Designing a minibinder against a colicin D immunity domain

The target was a colicin D immunity protein domain-containing protein from Nitrospira sp.: MNYRTQLMKRIEALLSGQCSVEEFRENYYYYFLEEVPDDALDDDELYFFGDIQEMLDQTADDLDEEHRKHGWMSNEEYIAWVRKDLEAFLMGKYDPSGKEK

The starting design was a helical minibinder of 78 residues: SEELEEAFEELLEELREVLREIMAELREEGELTTEGVVRRFKETYGEELIERGRAIGIPRVKFYKLIAKVWKELLAEQ

Folding the sequences together gives this model.
């Protein structure tokens, strides 16, 4: 099983509009945390795919100002953020040092 | 080392106690899922236990995976 490929397929489906953020949440969060073994990914992959999973905890369509002060994103902002992060990851420029490993 | 193993077992024991409480709350709310458990953990206990994990070599992302594993084990015991 190539877990990196399966994770990338889910992310690509989100970015291409083939699934909504809510469908992505149902299919990605569980898969990353429960199906992907701890040793299936190198550190850069682990941190990158983990960031994608963790930011879902601060993503919602119906945000108030208190949520925004604490860094929450709309679904549209989340997709844009994921696209930017993925581009950095694919270029070998992803830096997890500022996000606490 | 034996010291790191002991620290891990103590952390794991506390994590099990915390997750039992969270699972009981989420079951009453109808939100007992992996996402629900992780989010509630972060809202109540997150930074202290996560920092203890980091001190013994468990990065944040692996701590979330550990939560997922442990709560499923607890669920299977019920």
């Amino acid at each position: 099983m190539n877990y990196r490929t399966q994770l990338m397929k889910r992310i690509e489906a989100l970015l291409s509009g083939q699934c909504s953020v809510e469908e992505f949440r149902e299919n990605y969060y569980y898969y990353f945390l429960e199906e992907v073994p701890d040793d299936a990914l190198d550190d850069d992959e682990l941190y990158f795919f983990g960031d994608i999973q963790e930011m879902l905890d601060q993503t919602a369509d119906d945000l108030d100002e208190e949520h925004r002060k604490h860094g929450w994103m709309s679904n549209e902002e989340y997709i844009a953020w994921v696209r930017k992060d993925l581009e950095a990851f694919l270029m070998g420029k992803y830096d997890p040092s500022g996000k606490e490993k | 080392s034996e010291e790191l193993e002991e620290a891990f077992e103590e952390l794991l024991e506390e994590l099990r106690e915390v997750l039992r409480e969270i699972m009981a709350e989420l079951r009453e709310e109808g939100e007992l899922t992996t996402e629900g458990v992780v989010r509630r953990f972060k809202e109540t206990y997150g930074e202290e236990l996560i920092e203890r994990g980091r001190a013994i070599g468990i990065p944040r992302v692996k701590f979330y995976k550990l939560i997922a594993k442990v709560w499923k084990e607890l669920l299977a015991e019920q």

The site on the target was mostly helical. It offered nonpolar surface at Tyr29, Phe32, Leu33, Leu46 and Tyr47, negative charges at Glu34, Asp38, Glu54 and Asp57, and a positive charge at Arg25. The binder met it chiefly with its second and fourth helices.

All structures and binding effects described here were predicted by computer, not measured in a laboratory. Each candidate made replacements in the running best, which at first was the starting design.

1. Phenylalanine in place of Arg39, leucine in place of Lys65 and glycine in place of Lys72 were strongly disfavored by the calculation. On the fourth helix, Lys65 had hydrogen-bonded to the target backbone at Phe32 and Val36, and Lys72 had paired with target Glu34. Neither new side chain could do that, but the complex was too uncertain for its contacts to be read.

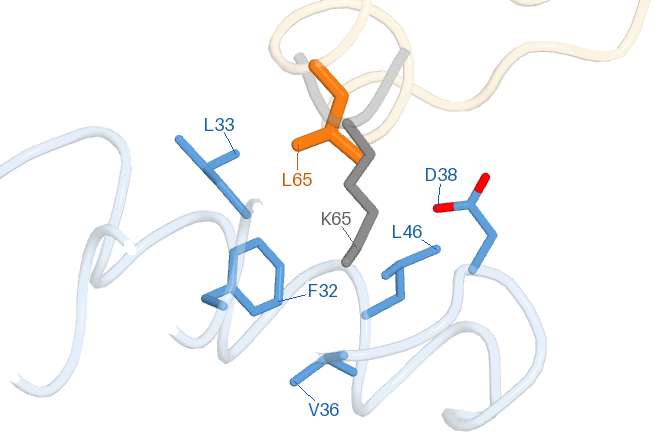
Leucine (orange, new) in place of Lys65 (gray, old), with target Phe32, Leu33 and Val36 in blue. The close-ups each come from a single predicted structure, whose polar contacts are dashed; the text goes by what most predictions agree on, which may be fewer bonds.

2. With lysine in place of Arg54, isoleucine in place of Val61 and tyrosine in place of Lys62, the modelled interface deteriorated sharply. Position 54 remained marginal. Ile61 exchanged valine's contact with target Tyr47 for Gly50, while Tyr62 added a hydrogen bond to the target's Asp38 backbone. The extra bulk may have shifted the fourth helix, since binder Lys72 stopped packing against target Glu34.

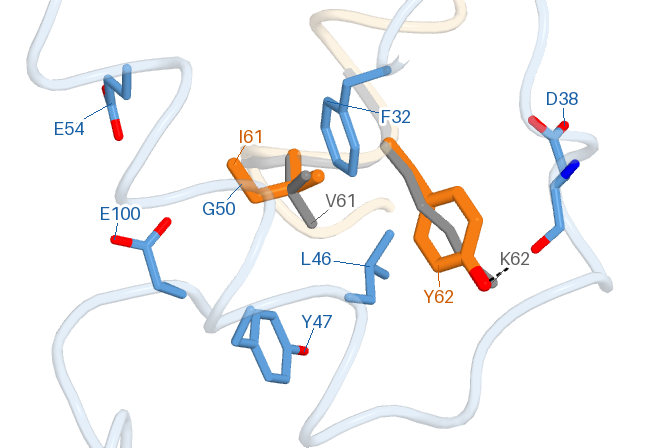
Isoleucine in place of Val61 and tyrosine in place of Lys62, with target Asp38, Leu46 and Tyr47.

3. The next candidate had glycine in place of Pro59 and tyrosine in place of Lys65, and the calculation heavily disfavored it. Tyrosine kept lysine's hydrogen bonds to the target backbone, but loop position 59 lost target Tyr47, and binder Ala68 lost target Leu33. New salt bridges appeared elsewhere, so the contacts did not readily explain so large a decline.

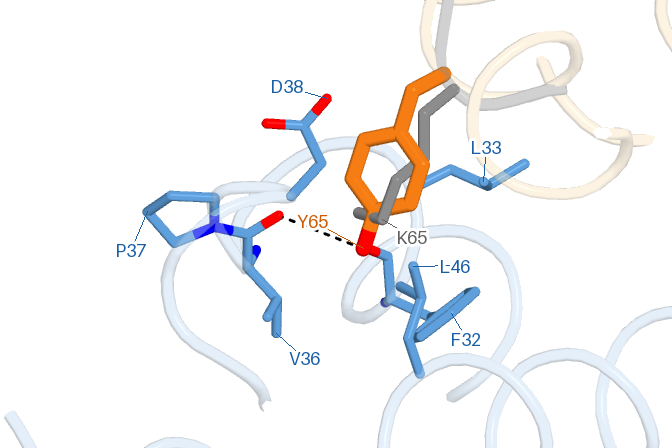
Tyrosine in place of Lys65, with target Phe32, Leu33, Val36 and Asp38.

4. Tyrosine in place of Arg60 and histidine in place of Tyr64 made the modelled interface deteriorate greatly. Both positions faced target Glu54 from the fourth helix. The salt bridge from position 60 became a hydrogen bond with some packing, and position 64 lost its hydrogen bond. Removing a positive partner for this glutamate was a plausible cost.

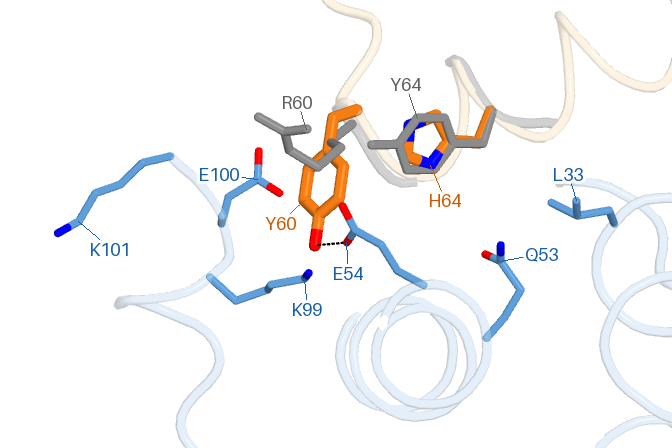
Tyrosine in place of Arg60 and histidine in place of Tyr64, with target Gln53 and Glu54.

5. On the second helix, serine in place of Thr34, leucine in place of Val38 and tyrosine in place of Arg39 were strongly disfavored by the calculation. Serine kept the hydrogen bond to target Glu34, but its packing moved from target Leu33 and Glu34 to Tyr30. Leu38 reached target Tyr29, and Tyr39 left target Asp57 for Trp72. These new contacts with aromatic rings apparently did not repay the losses.

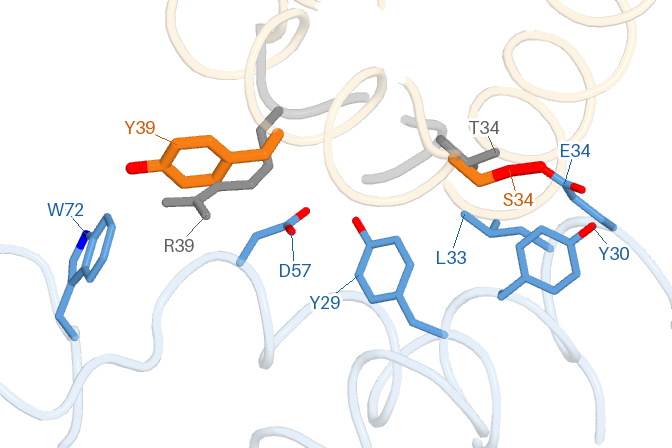
Serine in place of Thr34 and tyrosine in place of Arg39, with target Tyr30, Glu34, Asp57 and Trp72.

6. Given leucine in place of Arg39, aspartate in place of Tyr64 and arginine in place of Lys72, the modelled interface deteriorated. Positions 39 and 72 still met target Asp57 and Glu34, respectively. Asp64, however, lost target Glu54, and binder Lys42 lost its salt bridge to that same residue. An acid introduced near another acid may have disturbed the cluster.

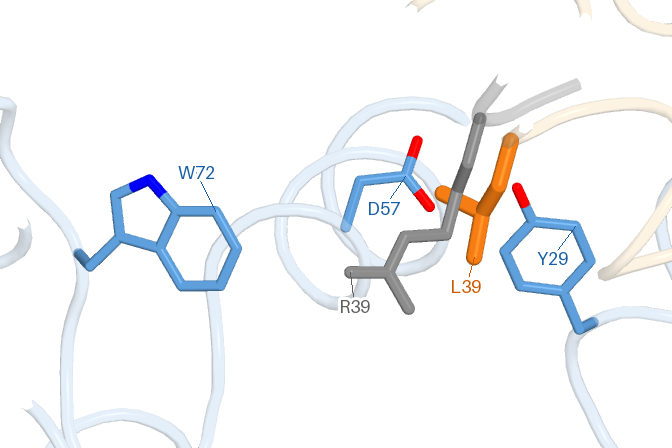
Leucine in place of Arg39, with target Tyr29, Asp57 and Trp72.

7. Asparagine in place of Arg39, serine in place of Pro59 and arginine in place of Lys65 left the modelled interface about level, and the running best stood. Arg65 kept lysine's hydrogen bonds, added one to the target's Pro37 backbone and paired with target Asp38. Asn39 and Ser59 only grazed target Asp57 and Tyr47, so gains and losses may have cancelled.

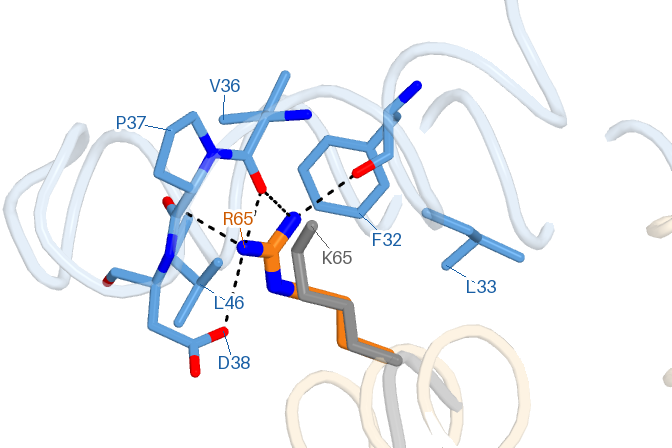
Arginine in place of Lys65, with target Phe32, Val36, Pro37 and Asp38.

8. With methionine in place of Glu35, proline in place of Val61 and arginine in place of Lys69, the modelled interface improved. Methionine gave up a salt bridge to target Arg25 but still lay against it and Tyr29, and removed a negative charge near target Asp57. Pro61, at the start of the fourth helix where proline is often tolerated, kept target Leu46 and Tyr47 but lost Phe32. Arg69 paired with target Asp38, whereas lysine had lacked a steady partner. No replacement could be credited alone, and all three passed into the new running best.

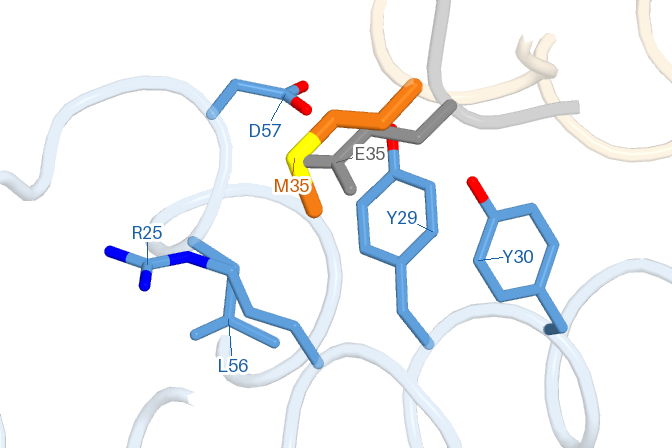
Methionine in place of Glu35, with target Arg25, Tyr29 and Asp57.

9. Lysine in place of Met35 and asparagine in place of Arg69 were heavily disfavored by the calculation. Lysine put a positive charge beside target Arg25, where methionine had packed, and the short, neutral asparagine lost the salt bridge to target Asp38. Both changes probably worsened the match of charges.

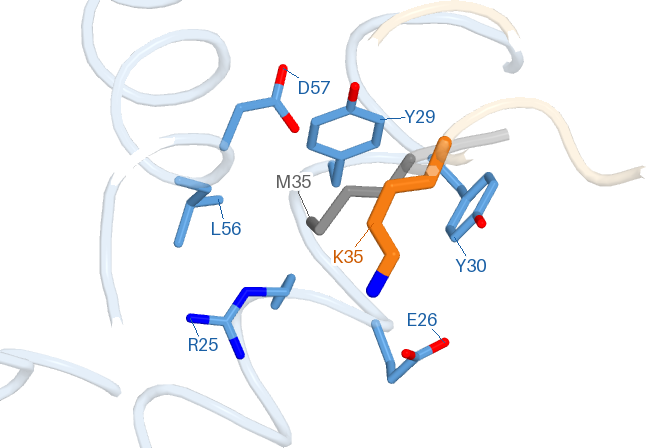
Lysine in place of Met35, with target Arg25, Tyr29 and Tyr30.

10. A candidate with tyrosine in place of Arg39, glutamine in place of Pro61 and histidine in place of Arg69 was disfavored by the calculation. Glutamine added a hydrogen bond to target Asp51. Tyrosine, though, lacked arginine's bonds to the target backbone at Leu56, Asp57 and Thr59, and histidine lost target Asp38. Those losses seemed to outweigh the gain.

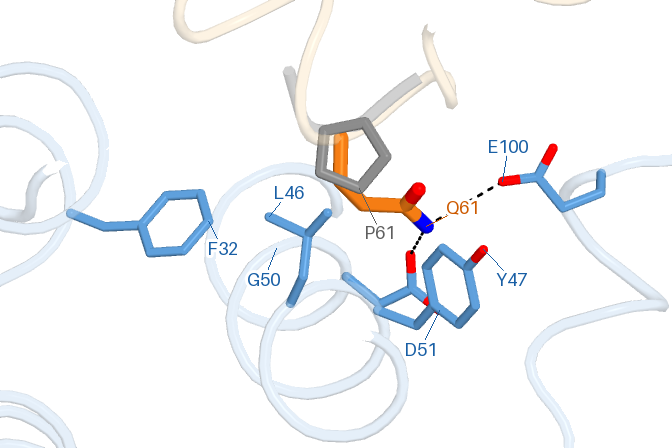
Glutamine in place of Pro61, with target Leu46, Tyr47 and Asp51.

11. Proline in place of Arg39 and arginine in place of Pro59 caused a large deterioration of the modelled interface. Arg59 added a hydrogen bond to target Tyr47, but position 39 lost its bonds to the target backbone. Proline may also have distorted the second helix, since nearby binder Lys42 lost its salt bridge to target Asp57.

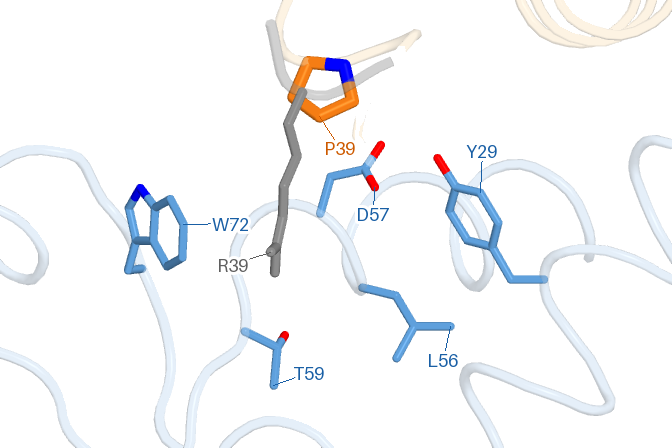
Proline in place of Arg39, with target Leu56, Asp57 and Thr59.

12. The modelled interface, with isoleucine in place of Ala68 and tyrosine in place of Arg69, deteriorated. Isoleucine rested against target Leu33 and Glu34, which alanine had scarcely reached, while tyrosine gave up the pairing with target Asp38. Either that loss mattered here or the bulkier residue at 68 fitted poorly.

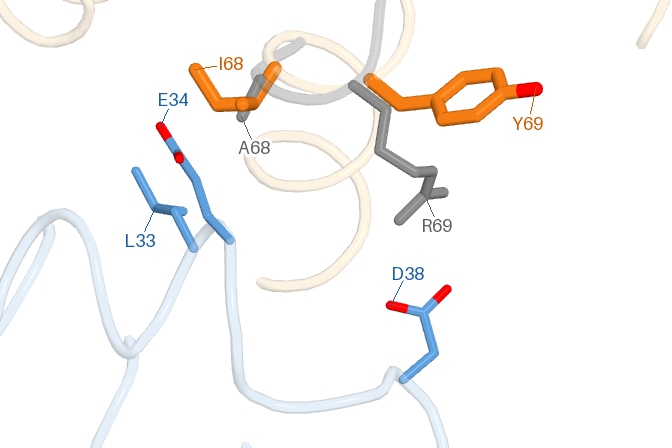
Isoleucine in place of Ala68 and tyrosine in place of Arg69, with target Leu33, Glu34 and Asp38.

13. Next came aspartate in place of Met35, tyrosine in place of Arg60 and arginine in place of Lys65, which the calculation strongly disfavored. Arg65 again reached target Asp38. But Asp35 lost the packing against target Arg25, and Tyr60 abandoned the salt bridge to target Glu54 for contacts with Tyr47, Asp51 and Glu100. As in candidate 4, the result suggested a need for positive charge at 60.

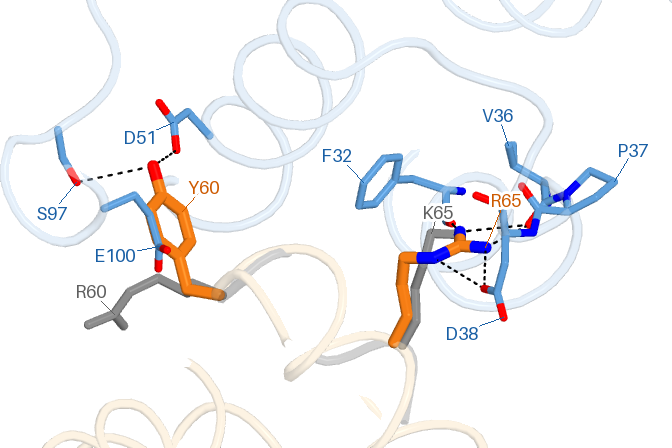
Arginine in place of Lys65 and tyrosine in place of Arg60, with target Asp38, Asp51 and Glu100.

14. Glutamate in place of Arg54, methionine in place of Pro59 and tyrosine in place of Arg69 made little difference to the calculation and were not kept. Position 54 lost only a glancing contact. Methionine extended the loop's reach from target Tyr47 to Asp43 and Leu46, perhaps offsetting the lost salt bridge between position 69 and target Asp38.

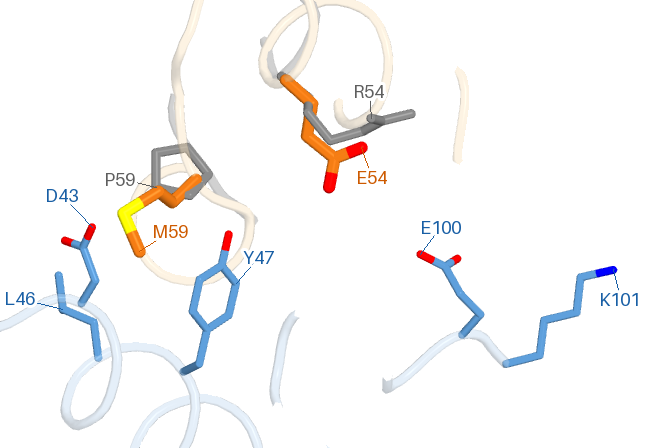
Methionine in place of Pro59 and glutamate in place of Arg54, with target Asp43, Leu46, Tyr47 and Glu100.

15. With methionine in place of Thr33 and glutamine in place of Lys42, the modelled interface deteriorated. Loop position 33 stayed at the fringe. On the second helix, Lys42 had formed salt bridges with target Glu54 and Asp57, which neutral glutamine merely brushed, making the lost charge the likelier cause.

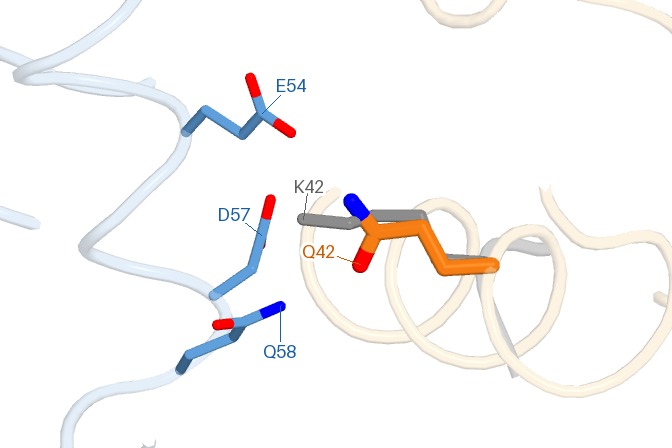
Glutamine in place of Lys42, with target Glu54, Asp57 and Gln58.

16. Glycine in place of Pro59 and lysine in place of Arg60 were neither favored nor disfavored by the calculation, so the running best remained. Glycine largely let go of target Tyr47, while lysine preserved the salt bridge to target Glu54 and also lay against it. Either positive side chain appeared to serve at 60.

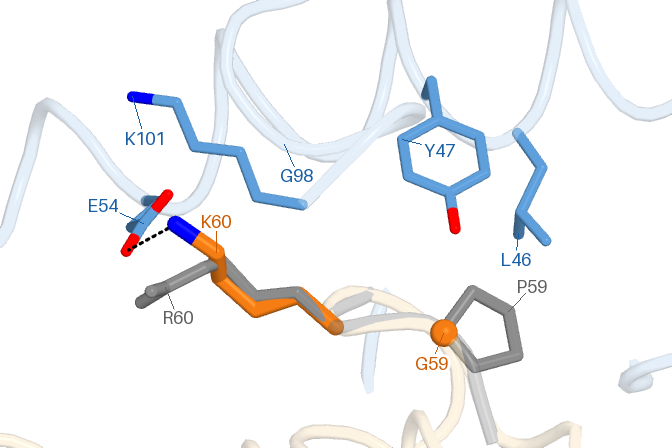
Lysine in place of Arg60 and glycine in place of Pro59, with target Tyr47 and Glu54.

17. The candidate with glycine in place of Lys42 and serine in place of Arg54 was disfavored by the calculation. Neither new residue held a steady contact. Binder Arg54 had been peripheral, so the evidence again pointed toward the lost salt bridges from Lys42 to target Glu54 and Asp57, though glycine may also have loosened the helix.

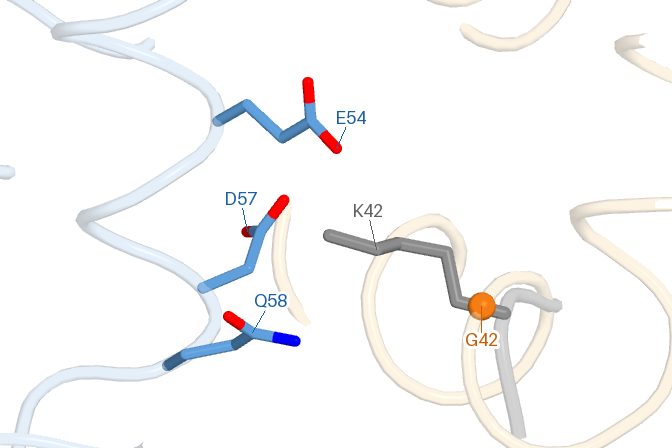
Glycine in place of Lys42, with target Glu54, Asp57 and Gln58.

18. Proline in place of Glu21 and leucine in place of Tyr64 were favored by the calculation, and both were kept. Position 21, on the first helix, had no steady target contact before or after. Leucine lost tyrosine's hydrogen bond but stayed against target Glu54. Binder Lys42, Arg60 and Pro61 gained packing with target Asp57, Glu54 and Phe32, respectively. The smaller side chain may have let the helices settle closer, although an indirect effect of Pro21 could not be excluded.

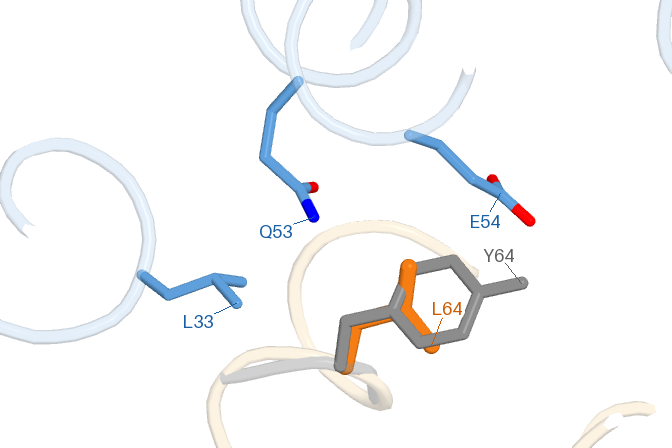
Leucine in place of Tyr64, with target Leu33, Gln53 and Glu54.

Candidate 18 was the overall best, carrying Pro21, Met35, Pro61, Leu64 and Arg69. The calculation strongly favored it over the start, and its interface was predicted with confidence.

Its sequence was: SEELEEAFEELLEELREVLRPIMAELREEGELTTMGVVRRFKETYGEELIERGRAIGIPRPKFLKLIARVWKELLAEQ

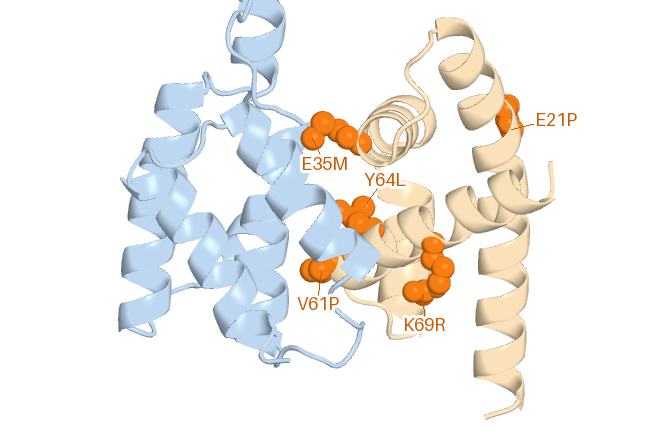
The final complex, with the target pale blue, the binder pale orange and side chains that differ from the start as orange spheres.

So what did this target want from a binder? The predictions favored positive side chains facing its acids: lysine at 42 for target Glu54 and Asp57, and arginine or lysine at 60 for target Glu54. Binder Arg69 and Lys72 paired with target Asp38 and Glu34, although one candidate lost Arg69 without a net penalty. Binder Arg39 and Lys65 supplied long hydrogen-bond donors to the target backbone, and Thr34 bonded to target Glu34.

Among these charges, the predictions favored moderately sized nonpolar residues: methionine at 35 against target Arg25, Tyr29 and Leu56, proline at 61 against target Phe32, Leu46 and Tyr47, and leucine at 64. Loop position 59 seemed more permissive. Because replacements always came in groups, each preference remained an inference. With that caution, the predictions argued against removing the charge at 42 or 60, placing lysine or aspartate at 35, putting an acid at 64, or introducing proline or an aromatic ring at 39.